# Design review: a minibinder against the head decoration protein of Deinococcus sp. RL

The starting design is a 70-residue minibinder that lays its strands and third helix against the head decoration protein of Deinococcus sp. RL. All structures and binding effects here are computed, not measured, and may be mistaken.

Target sequence: MDHHGSGVIVNFAAFTDASYGTAGSRVIPAGTVGELDATSGQFVPHTTGRPLLLVTDAVEGSRVAALSGYGAYTGGNVYADLLPAATQAKAAALAPHFYLQTYADVRGAS

Starting binder: SPAARRAQLLPIMIPVYDPAARRRGRVRNTVDVIDAARGRMITFTVPAAASMREVNRVAIRVIDEIEAED

The two are predicted to dock like this:
């Protein structure tokens, strides 16, 4: 899996959907697809940019959130059907950069 | 939510599973499994010559181990 080299700093305020929680205490789940904002360089919800997949849950207010950032994948193999539903909806954007497999098919063939 | 915190992302790490890159021998041979419920990443090394089937088999075993934990 290709990683963004220095990790990503998450812009939690950009993740406005209620499923992420309330301001000050948001959690952005592992596998969330985002992009790096052209101005701030921070991880924001994906629109049209190079997709990145968040490696771990990002927790607003944590030391990791403030200091070192989070891992993000830029490519590699992923089991698309294990990704968050919002990320699965972005399969067309992921396909040029990730090798998408279906876990159910892989498990059934094993 | 508890459902959103289950293991969601299971990258099968061949860091560049680009056939051209693999033929050039540039592939790092790790498998990362994300256990979102426990907030951890579990990393495995697989042989450089491992087939996709072998890599998938390792990933499945790790997922089974994670799912077996209470």
């Amino acid at each position: 899996m290709d990683h963004h080299g220095s990790g990503v700093i998450v812009n939690f305020a950009a993740f406005t959907d209620a499923s992420y929680g309330t301001a000050g205490s948001r959690v952005i789940p592992a596998g969330t697809v985002g992009e790096l904002d052209a101005t701030s360089g921070q991880f924001v919800p994906h629109t049209t940019g190079r997709p990145l997949l968040l490696v771990t849950d990002a927790v607003e207010g944590s030391r990791v959130a403030a200091l070192s950032g989070y891992g993000a994948y830029t490519g590699g193999n992923v089991y698309a059907d294990l990704l968050p539903a919002a990320t699965q909806a972005k399969a067309a954007a992921l396909a040029p950069h990730f090798y998408l497999q279906t876990y159910a098919d892989v498990r059934g063939a094993s | 939510s508890p459902a959103a915190r289950r293991a969601q992302l299971l990258p099968i790490m061949i860091p560049v599973y680009d056939p051209a890159a693999r033929r050039r021998g540039r592939v790092r041979n790790t498998v990362d499994v994300i256990d979102a419920a426990r907030g951890r990443m579990i990393t495995f090394t697989v042989p450089a010559a491992a087939s996709m089937r072998e890599v998938n088999r390792v990933a499945i075993r790790v997922i089974d181990e994670i799912e077996a934990e209470d």

In the binder's first strand, Ile12 pairs backbone to backbone with target Asn77, while Pro11 rests against target Tyr73 and Val78. From the second strand, Asp32 hydrogen-bonds to target Tyr73. On the third helix, Asn56 hydrogen-bonds to target Tyr79 and Gln101, and Asp64 forms a salt bridge with target Arg107.

Each binder mutant is made from and compared with the reference, the best design so far, beginning with this one.

## The first strand and the third helix

The first mutant combines Ile14 to Pro, Phe44 to Ile and Ala48 to Leu. Only Ile14 reaches the target, grazing Met1, Gly76 and Asn77. The combination is predicted to impair binding, and no reliable complex emerges. Proline may disturb the strand, though the other mutations could also matter.

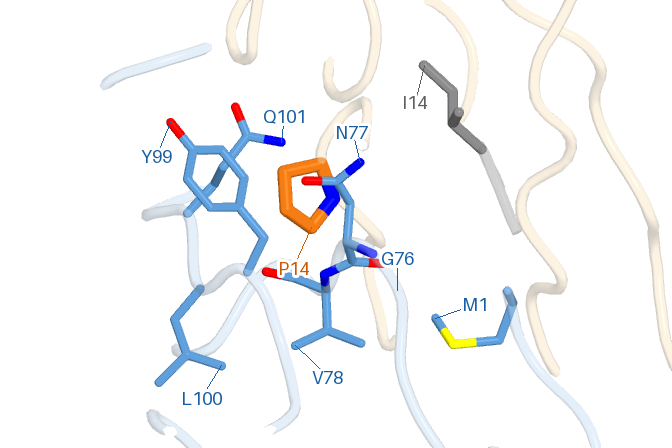
Ile14 to Pro is overlaid on the reference pose near target Met1, Gly76 and Asn77, with the old side chain gray, the new one orange and target residues blue. Throughout, dashed lines are the polar contacts of just the one model drawn; only those that persist from model to model count as bonds in the text.

Leu10 to Ile alters a first-strand residue that brushes target Asn77 and Val78. Once it is in the sequence, predicted affinity is about unchanged. The binder shifts, Ile10 meets target Leu83, and binder Pro15 leaves target Met1, perhaps an even trade. The reference stays.

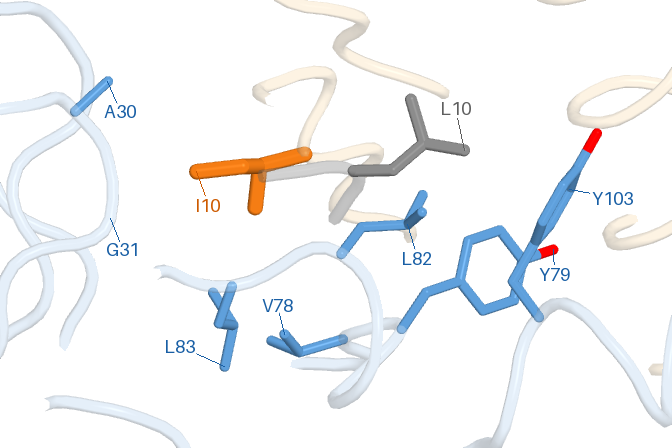
Leu10 to Ile is shown with target Val78, Tyr79 and Leu83.

Leu10 to Glu comes with Ile12 to Val, at the backbone pairing with target Asn77, and Ile63 to His, at a helix contact with target Tyr103. The prediction flags this mutant as probably looser than the reference. Its placement is uncertain; polar groups may sit poorly at two formerly hydrophobic positions.

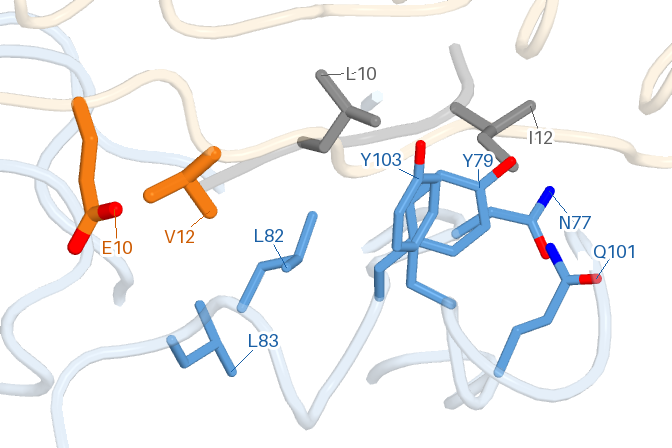
Ile12 to Val and Leu10 to Glu are overlaid on the reference pose near target Asn77, Tyr79 and Leu83.

Leu10 to Lys and Asn56 to Thr change the light strand contact and the helix's link to target Tyr79 and Gln101. Modelled engagement fades, leaving no dependable pose. Threonine may be too short to keep both hydrogen bonds, but lysine's share is unknown.

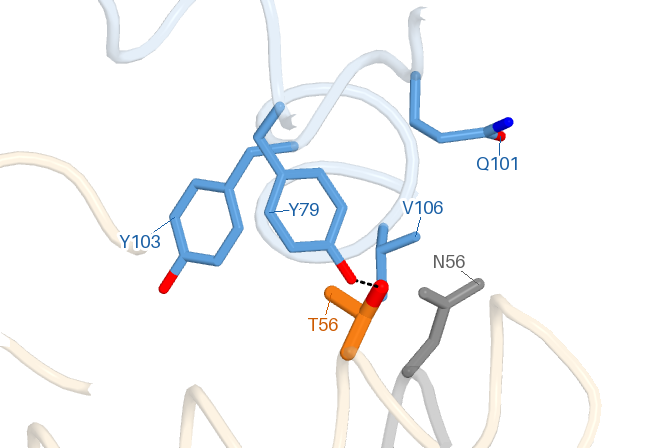
Asn56 to Thr is shown with target Tyr79, Gln101 and Val106.

Leu10 to Trp and Asn56 to Gln enlarge those same two residues. The model suggests lower affinity than before and settles on no clear arrangement. Either the bulky ring or the longer amide could be hard to accommodate.

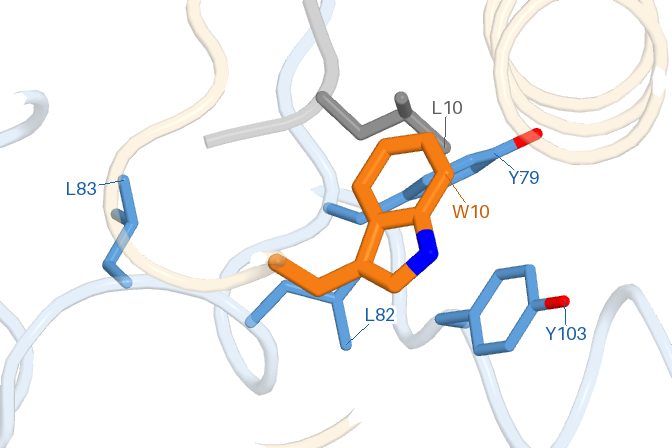
Leu10 to Trp is overlaid on the reference pose near target Tyr79, Leu82 and Leu83.

## The second strand and the interface edges

Gln8 to Met, Asp32 to Ala and Ile60 to Asp come together. Gln8 skims target Ala30 and Leu82 through Pro84, Asp32 bonds to target Tyr73, and Ile60 leans on target Val106 and Arg107. Against the reference, the mutant is expected to lose on binding. Its pose is unresolved, plausibly because it gives up both a hydrogen bond and hydrophobic contact.

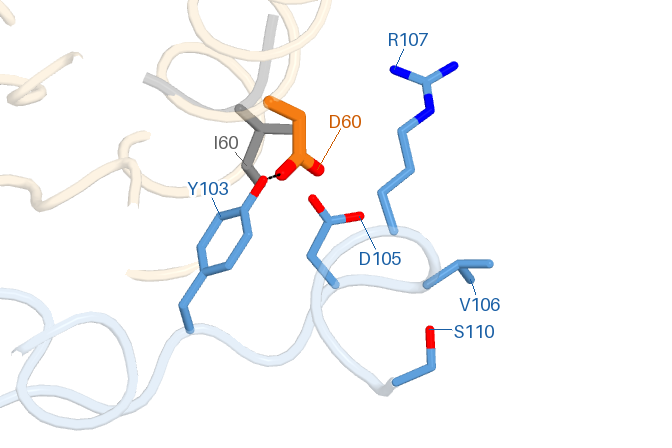
Ile60 to Asp is shown with target Tyr103, Val106 and Arg107.

The next mutant carries Ile14 to Ser, Tyr17 to Ser and Ile34 to Lys. Ile14 and Tyr17 both graze target Asn77, while Ile34 covers target Val55. The set is predicted to weaken binding, with no trustworthy placement. Lost hydrophobic surface is a possible cause, though no single mutation can be blamed.

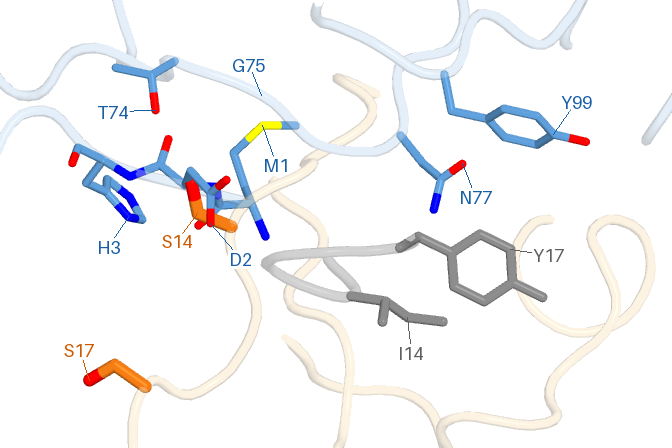
Ile14 to Ser and Tyr17 to Ser are overlaid on the reference pose near target Met1, Asp2 and Asn77.

Gln8 to Trp changes the glancing contact near target Leu83, Met52 to Ser a contact with target Asn77, and Ile60 to Ala the one with target Val106 and Arg107. With these in place, expected affinity is lower. No convincing complex forms, and the shortened helix side chains may leave gaps.

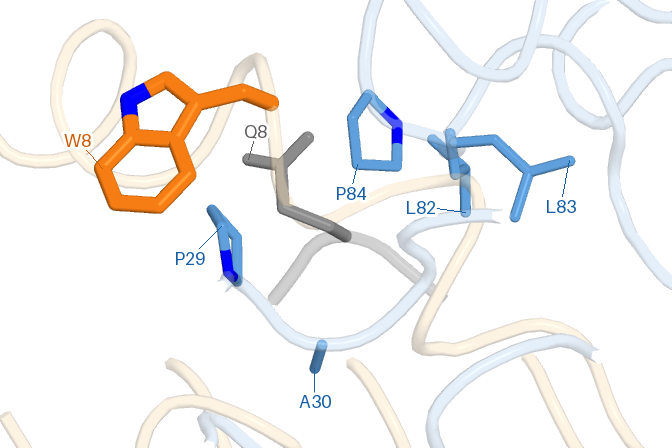
Gln8 to Trp is overlaid on the reference pose near target Ala30, Leu83 and Pro84.

## The loop after the first strand and the helix's polar contacts

Val16 to Thr and Arg22 to Ala, at positions without lasting target contact, accompany Asn56 to Asp, at the bonds to target Tyr79 and Gln101. This mutant is computed to be looser than the reference. It has no reliable pose, so contacts cannot explain the loss or assign it to one mutation.

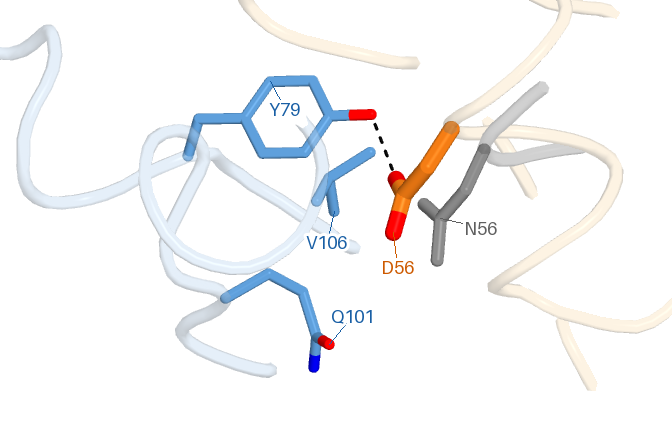
Asn56 to Asp is shown with target Tyr79, Gln101 and Val106.

Pro15 to Met, Val16 to Arg and Ile34 to Lys replace, respectively, a contact with target Met1, an unengaged loop residue and a contact with target Val55. Predicted engagement remains steady, and the reference stays. In a shifted pose, Met15 grazes target Gly76, Arg16 forms a salt bridge with target Asp2 and touches His4, and Lys34 meets target Ala30. The first strand also gains contacts, which may merely offset those surrendered.

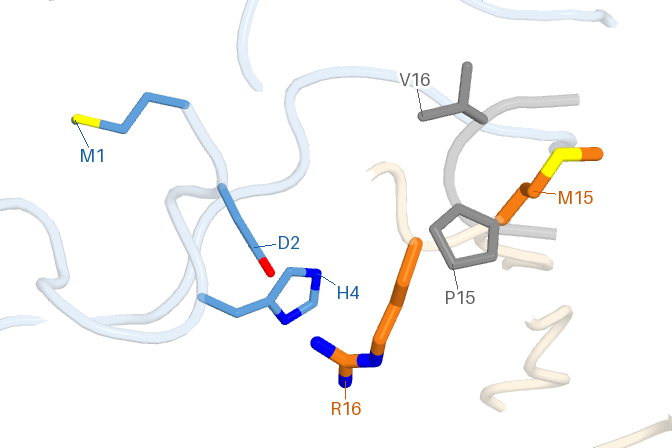
Pro15 to Met and Val16 to Arg are shown with target Met1, Asp2 and His4.

Asn56 to His and Asp64 to Asn alter the hydrogen bonds to target Tyr79 and Gln101 and the salt bridge to target Arg107. The model suggests that the pair lowers affinity, and it cannot place the binder securely. The larger ring, the missing charge or both could be responsible.

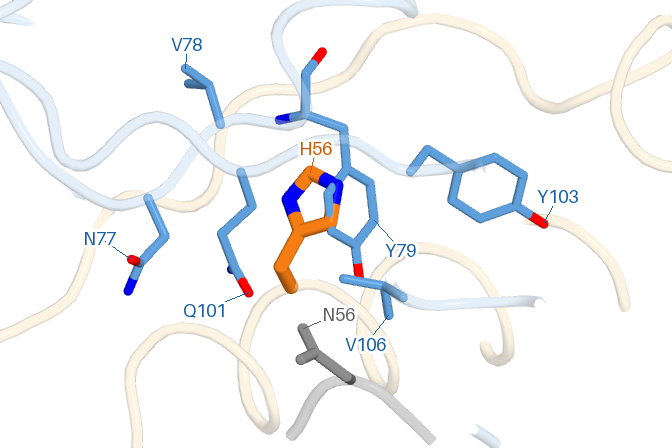
Asn56 to His is overlaid on the reference pose near target Tyr79 and Gln101.

## The surface around target Tyr73 and Tyr79

Pro11 to Val changes the first-strand residue lying against target Tyr73 and Val78. Against the reference, it wins on predicted binding by a large margin. Val11 now meets target Tyr79, and binder Pro15 loses target Met1. Valine favors extended backbone and restores the amide hydrogen that proline lacks, so the strand probably seats better. This mutant becomes the reference.

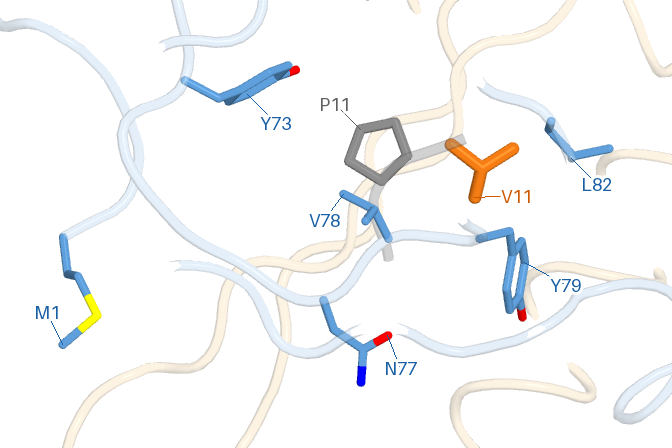
Pro11 to Val is shown with target Tyr73, Val78 and Tyr79.

Ile14 to Thr is paired with Val16 to Pro. In this reference Ile14 touches target Asp2 and Tyr73, while Val16 has no steady partner. The pair is predicted to improve binding and is carried forward. Thr14 keeps both contacts and adds target His3, and Pro16 meets target Gly76. Binder Tyr17 gains a backbone hydrogen bond to target Asn77, and binder Ile60 reaches target Tyr103. Threonine may suit this polar edge, but neither mutation is tested alone.

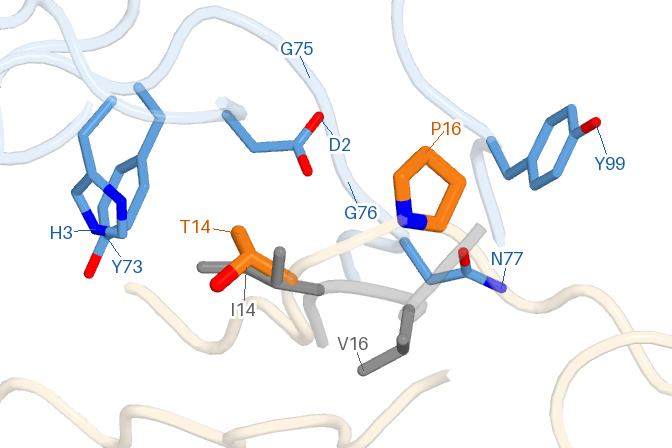
Ile14 to Thr and Val16 to Pro are shown with target Asp2, His3, Tyr73 and Gly76.

Asn56 to Leu replaces the amide that bonds to target Tyr79 and Gln101 and sits against Val106. Once it is in the sequence, predicted affinity is far lower, with no credible pose. Leucine is similar in size but its side chain cannot hydrogen-bond, which suggests that those bonds matter greatly.

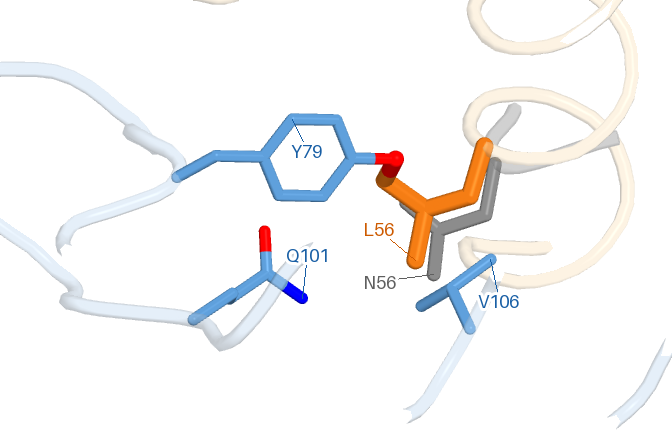
Asn56 to Leu is shown with target Tyr79, Gln101 and Val106.

Leu10 to Ile returns alongside Asn29 to Trp and Thr45 to Glu. Leu10 now touches target Gly31 and Tyr73; the other two make no lasting contact. The prediction flags the mutant as tighter, and it becomes the reference. Ile10 nestles among target Ala30, Gly31 and Leu83, Trp29 brushes target Asn77, and Glu45 stays unengaged. Binder Met13 gains target Tyr79, while binder Ile12 loses target Gly76 and Phe98. Binder Arg6 also no longer sits close to the like-charged target Arg107. Better strand fit and less repulsion may both help, though credit cannot be divided.

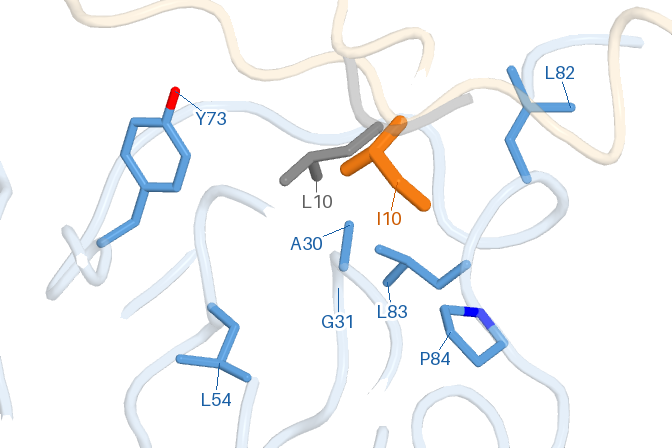
Leu10 to Ile is shown with target Ala30, Gly31 and Leu83.

Pro16 to Val reverts a loop residue that now lacks steady contact, and Asn56 to Asp puts a charge beside target Tyr79 and Gln101. Modelled engagement intensifies, and both are kept. Val16 stays unengaged, Asp56 retains both hydrogen bonds, and binder Trp29 settles against target Asn77. A carboxylate may accept those bonds more strongly. However, Asp56 also appears in an earlier losing mutant, so any benefit seems to depend on the surrounding sequence.

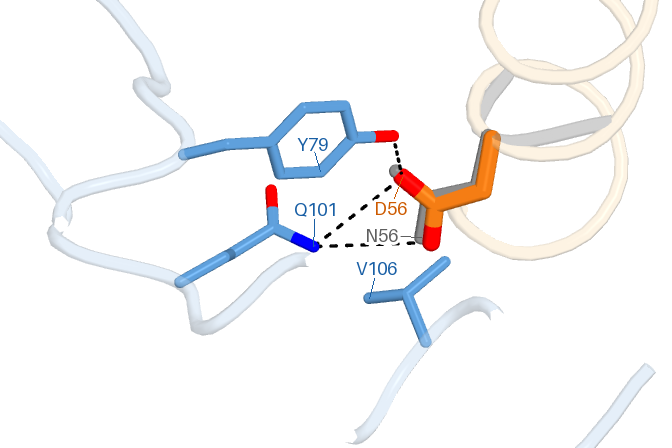
Asn56 to Asp is shown beside target Tyr79, Gln101 and Val106.

Ile12 to Leu changes a contact with target Tyr73 and Val78, and Ile63 to Leu one with target Tyr103. Against the reference, the pair is expected to lose on binding and is dropped. Both leucines keep those partners, Leu12 adds target Phe98 and binder Ile60 gains target Val106, but binder Ile10 loses target Gly31 and Leu83. The altered branching may nudge the strand out of place.

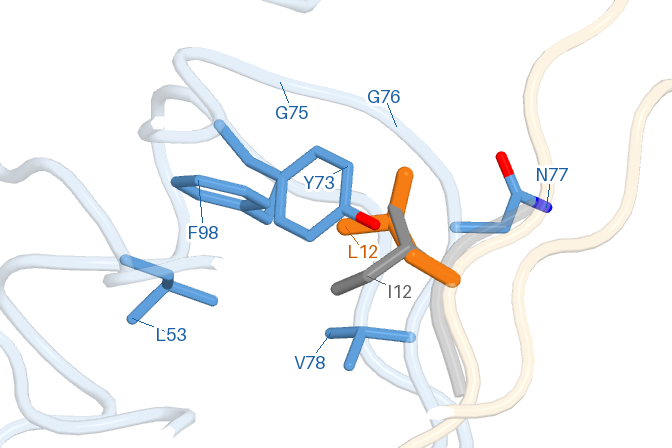
Ile12 to Leu is shown with target Tyr73, Val78 and Phe98.

## The whole interface

The best design carries Leu10 to Ile, Pro11 to Val, Ile14 to Thr, Asn29 to Trp, Thr45 to Glu and Asn56 to Asp. Its predicted binding is far better than the start's, and its interface is confidently modelled.

Final binder: SPAARRAQLIVIMTPVYDPAARRRGRVRWTVDVIDAARGRMITFEVPAAASMREVDRVAIRVIDEIEAED

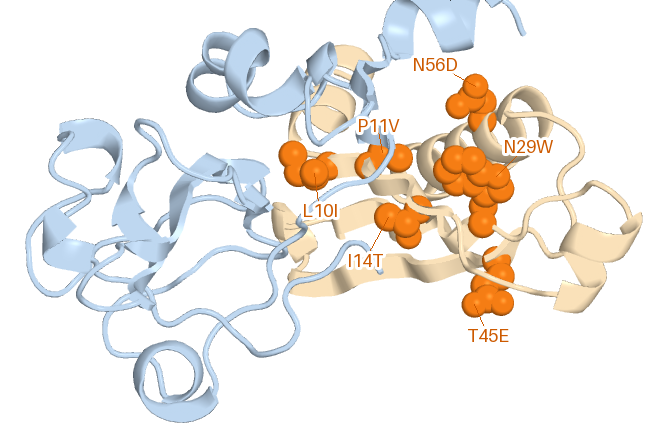
The final complex shows the target in pale blue and the binder in pale orange, with side chains that differ from the start as orange spheres.

The predictions favor a first strand of beta-branched hydrophobic residues: Ile10 against target Ala30, Gly31 and Leu83, Val11 against target Tyr79, and Ile12 against target Tyr73 and Val78. Binder Met13 takes over the backbone pairing with target Asn77, suggesting a one-residue slide of the strand. Around it, binder Thr14 meets target Asp2, binder Trp29 covers target Asn77, and binder Asp32 bonds to target Tyr73.

On the binder's third helix, they favor a compact hydrogen-bonding residue at position 56, Asn or, in the final context, Asp, facing target Tyr79 and Gln101. Hydrophobic Ile60 and Ile63 lie against target Arg107 and Tyr103, and acidic Asp64 pairs with that arginine.

The clearest things to avoid in the binder are proline at position 11 and leucine at 56. Charged or bulky residues at 10, small or acidic ones at 60, and losing the acid at 32 or 64 also look unfavorable, although that evidence comes only from combined mutations.